# Fitting an antibody Fv to a Flavobacteriales esterase

One lysine stands out on a helix of the target, an esterase from a Flavobacteriales bacterium. In the starting model it pairs with two acidic VH side chains while a VL proline and phenylalanine rest against it. All structures and binding outcomes here are computer predictions, not measurements.

Target sequence: MRVKLKIPNFFHFETLMKVRVTDLNYGQHMGNDVFLSFAHESRVRYFKTIQMTERNFFGCPLIMVDSIVKYKSQAFLGDEIRIKISVVNCTSHGFQLFYLLKNNQTQIDVAYIQTSMVFYNYDNEKIMPFPKKFKDYLKIKN

Starting Fv: VH: QVQLQQPGAELVQPGTSVRLSCKASGYTFTSFDIHWVKQRPGQGLEWIGEIDPENDETNYNEKFKTKATLTVDKSSSTAYMQLSSLTSEDSAVYYCTRGSEEIVAFAYWGQGTLVTVSA VL: DIQMTQSPASLSASVGETVTITCRASGNRDSKVAWYQQKQGKSPQLLVYNSDKLADGVPSRFSGSESGTQYSLKINSLQPEDFGSYYCQHVFPFSTTFGSGTKLELK

That lysine is K133. Numbering is sequential along each chain. Binder residues carry VH or VL, and unprefixed residues belong to the target. Each variant is made from the working design, the best so far, which changes only when a variant improves on it.

## VL D30G, P93A and F94V

Q: VL D30 forms a salt bridge with K141. VL P93 lies against F58, K133, D136, Y137 and I140, and VL F94 against M52, F58 and K133. Is my colleague right to expect poorer binding from this variant?

A: Yes, predicted binding is far poorer. No reliable pose emerges, but the smaller side chains plausibly give up both a charge pair and hydrophobic packing.

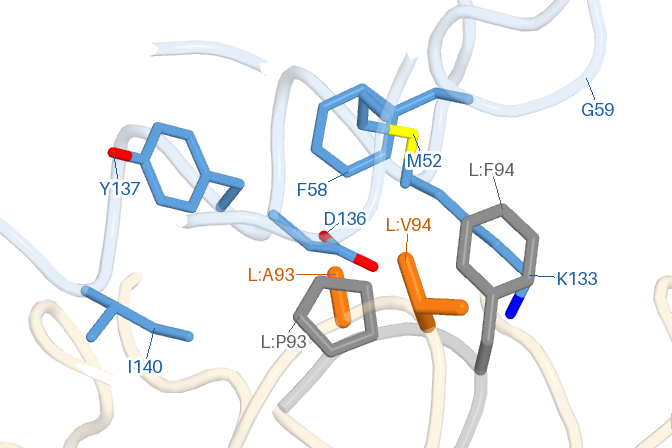
VL P93A and F94V near target M52, F58, K133 and Y137, with old side chains gray, new ones orange and target residues blue. Dashes in these pictures mark polar contacts in a single prediction; the description keeps to bonds found in a majority of the models.

## VH D52S with VL D30R and F94L

Q: VH D52 pairs with K132 and VL D30 with K141, while VL F94 covers M52 and F58. My budget covers only predicted improvements. Does this variant qualify?

A: It doesn't; computed binding drops sharply, and the Fv's placement is uncertain. Removing two acids that face lysines may contribute, as may losing the aromatic ring.

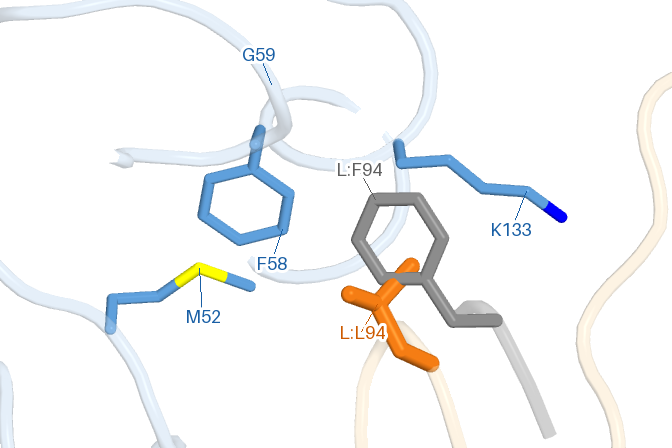
VL F94L with target M52, F58, G59 and K133.

## VL R29I and S31I

Q: Neither VL R29 nor VL S31 touches the target consistently. What do two isoleucines do to predicted affinity?

A: Nothing meaningful, so the working design stays. Neither isoleucine finds a lasting contact, which suggests that the added hydrophobic surface goes unused.

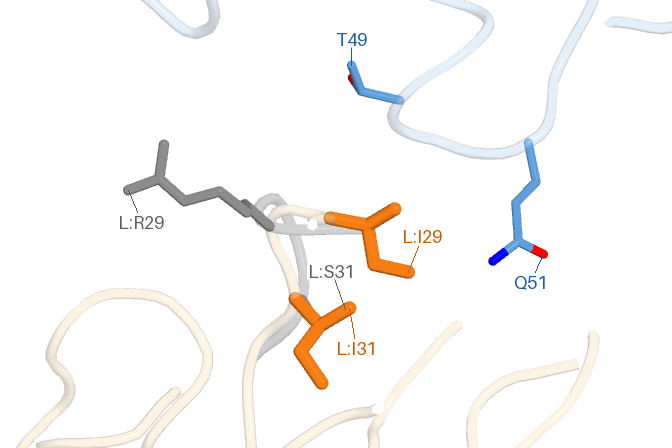
VL R29I and S31I near target T49 and Q51, with the old binder overlaid on the new pose.

## VH E101D with VL R29V and S95I

Q: VH E101 makes a backbone hydrogen bond with K139, while VL R29 and VL S95 have no regular partners. Would these mutations be a gain or a loss for modelled binding?

A: A large loss, with no dependable pose. The contacts do not explain it, since a backbone bond could survive a shorter side chain.

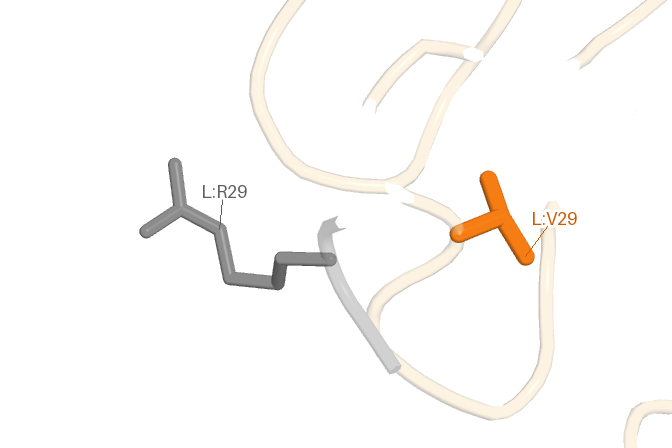
VL R29V overlaid on the earlier pose, with no target residue close enough to draw.

## VL R29I and D30V

Q: VL R29 has no stable contact, and VL D30 leans on K141 in a salt bridge. Does this variant weaken or strengthen the predicted association?

A: It weakens it greatly, leaving the pose unresolved. In this background, the likely cost is giving up the salt bridge with nothing to replace it.

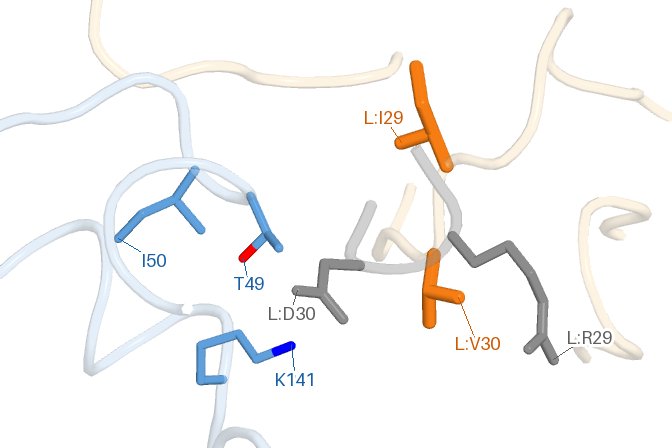
VL D30V and R29I overlaid on the earlier pose, near target T49, I50 and K141.

## VL D30V, K32R and T96Y

Q: VL D30 pairs with K141, VL K32 rests on I140, and VL T96 has no steady partner. Can these mutations be regarded as beneficial for modelled engagement?

A: Yes, and all three enter the working design. VL V30 loses the salt bridge, but VL R32 keeps the I140 packing and hydrogen-bonds to its backbone, while VL Y96 bonds to K133. VL F92 settles against I50 and Y137 as VL P93 leaves I140. The reach and hydrogen bonding of arginine and tyrosine probably outweigh the lost charge pair, though no mutation is tested alone.

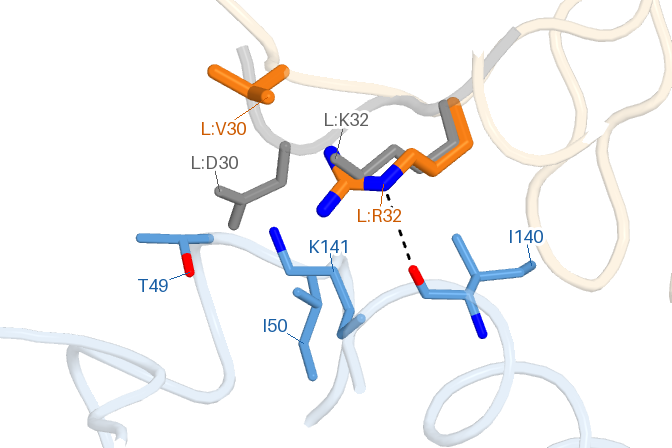
VL K32R and D30V with target T49, I50, I140 and K141.

## VH E54Y with VL F92Y and Y96W

Q: VH E54 grazes K132, VL F92 sits against I50 and Y137, and VL Y96 bonds to K133. Does this variant bind more poorly in the model, as my colleague thinks?

A: Yes, much more poorly, and no trustworthy pose remains. Tryptophan lacks the hydroxyl that suits K133, and a new hydroxyl at VL 92 may disturb nonpolar packing.

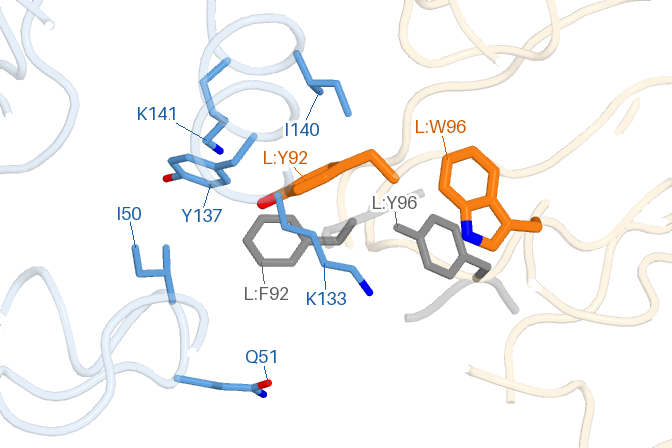
VL F92Y and Y96W with target I50, K133, Y137 and I140.

## VL R29I, S31I and V91P

Q: VL R29 now rests on Q51, VL S31 has no lasting contact, and VL V91 brushes I140. If I can afford only variants predicted to bind better, does this one qualify?

A: It doesn't; predicted binding falls steeply, without a clear pose. The isoleucine pair is neutral in the starting background, so suspicion falls on the proline.

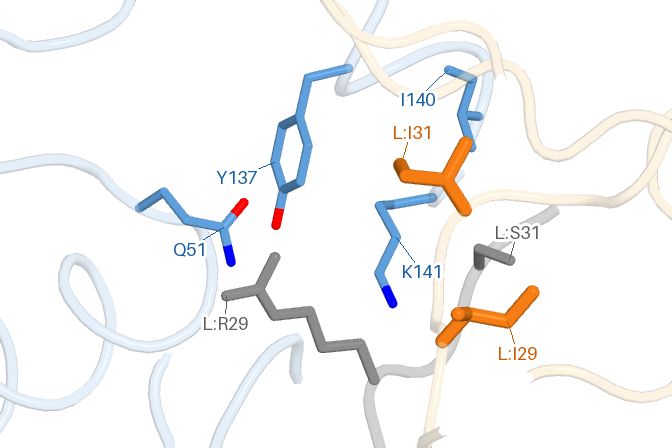
VL S31I and R29I overlaid on the earlier pose, near target Q51, Y137, I140 and K141.

## VL S31I and V91P

Q: VL S31 lacks a steady partner, and VL V91 only just reaches I140. What does this pair do to computed affinity?

A: It lowers it severely, again with no settled pose, so the loss does not require VL R29I. Proline may distort CDR-L3 by restricting its backbone, although it is not separated from VL S31I.

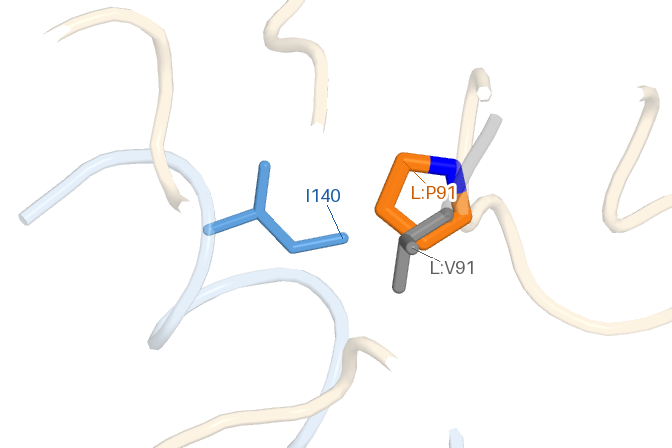
VL V91P beside target I140.

## VL R32M and V91I

Q: VL R32 lies on I140 and bonds to its backbone, while VL V91 skims the same residue. Is this variant a predicted gain or loss for binding?

A: A heavy loss, with the complex poorly defined. Methionine's side chain cannot donate arginine's hydrogen bond, and the larger isoleucine might crowd I140.

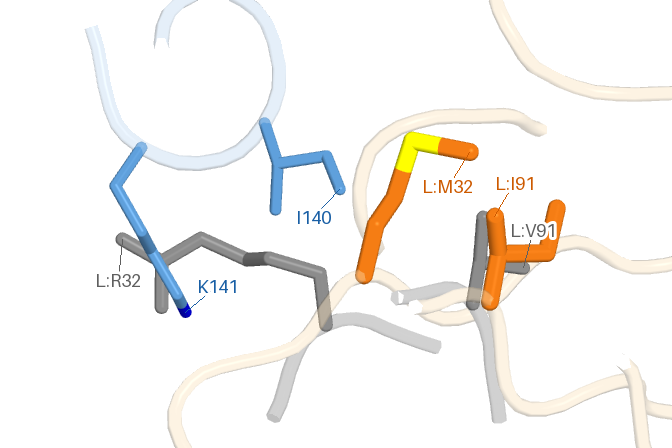
VL R32M and V91I with target I140 and K141.

## VH V104W with VL F94Y

Q: VH V104 nestles against D136, K139 and I140, and VL F94 against M52, F58 and K133. Does enlarging both weaken or strengthen the modelled association?

A: It weakens it drastically, and no convincing pose forms. Tryptophan may be too bulky beside the helix, and tyrosine's hydroxyl may suit the hydrophobic patch poorly.

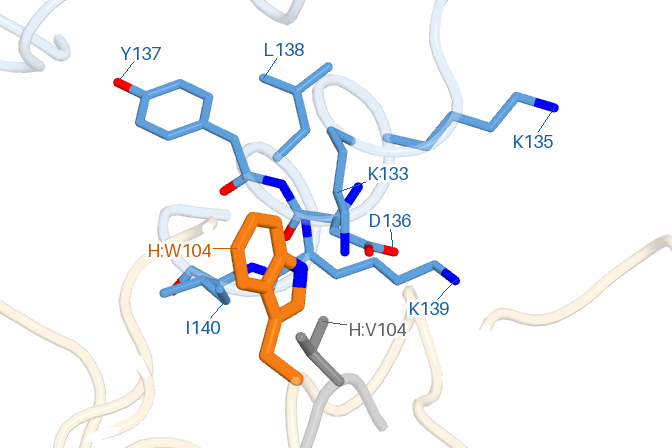
VH V104W overlaid on the earlier pose, near target D136, K139 and I140.

## VH T30Q and S31H with VL P93N

Q: VH T30 and VH S31 lightly touch K132, while VL P93 fits against F58, K133 and Y137. Can this variant be considered beneficial for predicted engagement?

A: No, it is strongly detrimental, and its pose is unreliable. A polar asparagine between aromatic rings is a plausible cause, though the VH mutations may contribute.

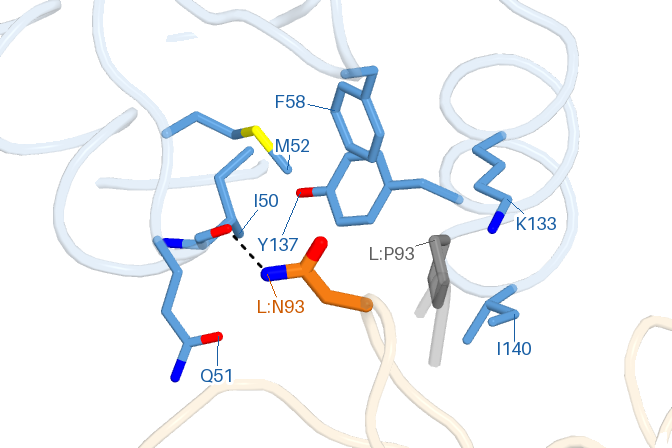
VL P93N with target F58, K133, Y137 and I140.

## VH E102D with VL R29I

Q: VH E102 makes no consistent contact, and VL R29 rests on Q51. My colleague expects poorer binding. Does the model agree?

A: No, predicted binding is stronger, and both mutations join the working design. VL I29 still meets Q51, and VH D102 remains without a partner. VL R32 adds a bond to the K141 backbone, and VL V91 closes onto I140. The benefit may come indirectly from how the loops sit, and cannot be assigned to either mutation.

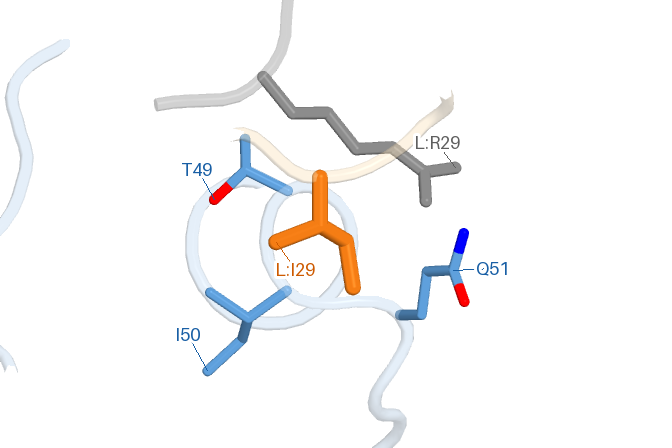
VL R29I with target T49, I50 and Q51.

## VH F32Y and D52H with VL S31E

Q: VH F32 grazes K132, VH D52 forms a salt bridge with it, and VL S31 brushes I140 and K141. Does this variant earn a place in a budget reserved for predicted gains?

A: It doesn't; computed binding goes down. VH H52 touches K132 without the salt bridge, and VH Y32 and VL E31 find no stable partners. VL I29 also loses Q51, and VL V91 loses I140. The missing charge pair and looser packing probably share the cost.

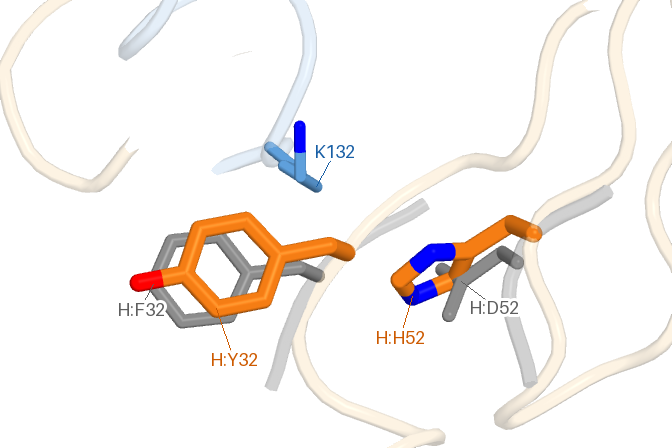
VH D52H and F32Y beside target K132.

## VH D33S with VL P93M

Q: VH D33 bridges K132 and K133, close to the like-charged D136. VL P93 contacts F58, K133, D136, Y137 and I140. What does replacing both do to expected affinity?

A: It lowers it sharply, leaving no credible pose. Any relief from repulsion by D136 seems outweighed by lost salt bridges, a poorly fitting methionine, or both.

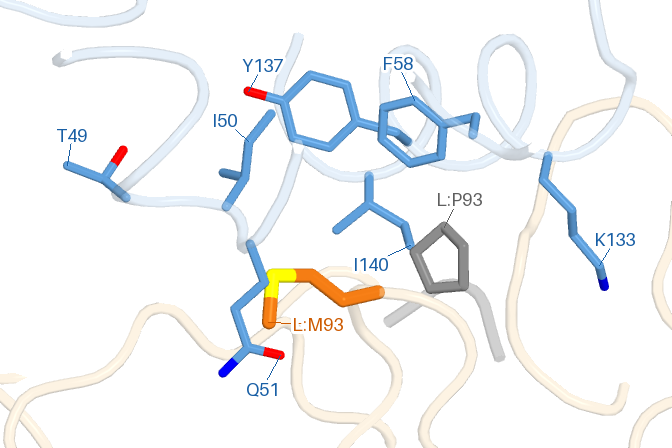
VL P93M overlaid on the earlier pose, near target F58, K133, Y137 and I140.

## VL I29R and N50D

Q: VL I29 lies against Q51, while VL N50 bonds to the K139 backbone and rests on I140. Would this pair be a gain or a loss for computed binding?

A: A large loss. Both new residues only graze those partners. VL V30 loses a backbone bond with K141 and VL V91 its I140 packing, although VH T30 gains a backbone bond with K132. Aspartate lacks asparagine's amide donor, which may matter here, but the restored arginine could also contribute.

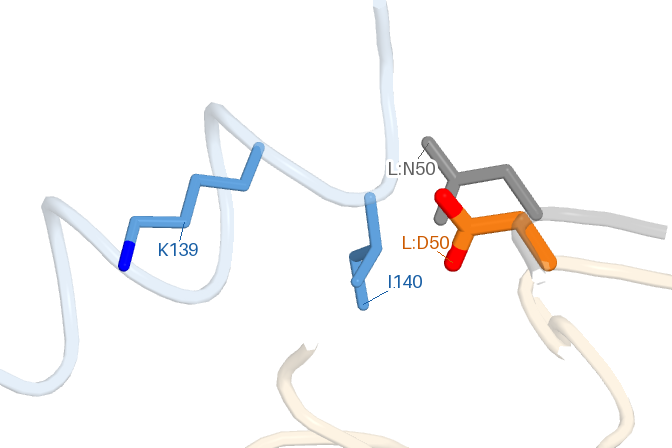
VL N50D with target K139 and I140.

## VH D102P with VL F94Y

Q: VH D102 has no regular target contact, and VL F94 covers M52, F58 and K133. Does this variant weaken or strengthen the predicted association?

A: It weakens it greatly, and the model cannot place the Fv reliably. Proline may reshape CDR-H3, or the added hydroxyl may be costly to bury.

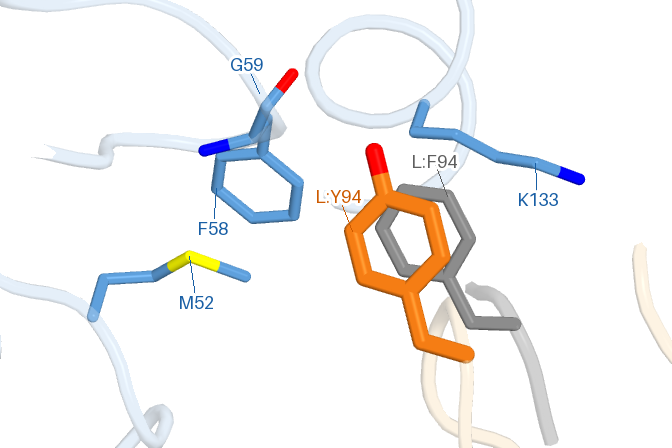
VL F94Y with target M52, F58, G59 and K133.

## What this target wants from a binder

The best design carries VH E102D with VL R29I, D30V, K32R and T96Y. It is predicted to bind far better than the starting Fv, with moderate confidence in its interface.

Final Fv: VH: QVQLQQPGAELVQPGTSVRLSCKASGYTFTSFDIHWVKQRPGQGLEWIGEIDPENDETNYNEKFKTKATLTVDKSSSTAYMQLSSLTSEDSAVYYCTRGSEDIVAFAYWGQGTLVTVSA VL: DIQMTQSPASLSASVGETVTITCRASGNIVSRVAWYQQKQGKSPQLLVYNSDKLADGVPSRFSGSESGTQYSLKINSLQPEDFGSYYCQHVFPFSYTFGSGTKLELK

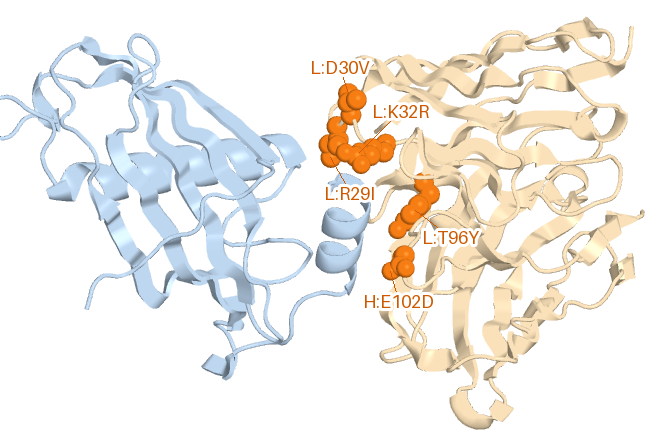
The whole final complex, with the target pale blue, the binder pale orange and side chains that differ from the start as orange spheres.

The predictions favor acids at VH 33, 50 and 52 facing K132 and K133, with a tyrosine at VL 96 also bonding to K133. Along the backbone from K139 to K141, they favor hydrogen-bond donors: arginine at VL 32 and asparagine at VL 50. The salt bridge from VL 30 appears dispensable once VL R32 and VL Y96 are present.

For packing, they favor phenylalanines at VL 92 and 94 and a compact proline at VL 93, together covering I50, M52, F58 and Y137. Valines at VH 104 and VL 91 suit I140, and isoleucine at VL 29 suits Q51 in this background.

Variants that remove the VH acids facing the lysines, add hydroxyls to those phenylalanines, enlarge those valines, replace VL P93 or put new prolines in the CDR3 loops all fare worse in the model. Because every variant combines mutations, these are inferred cautions about each position.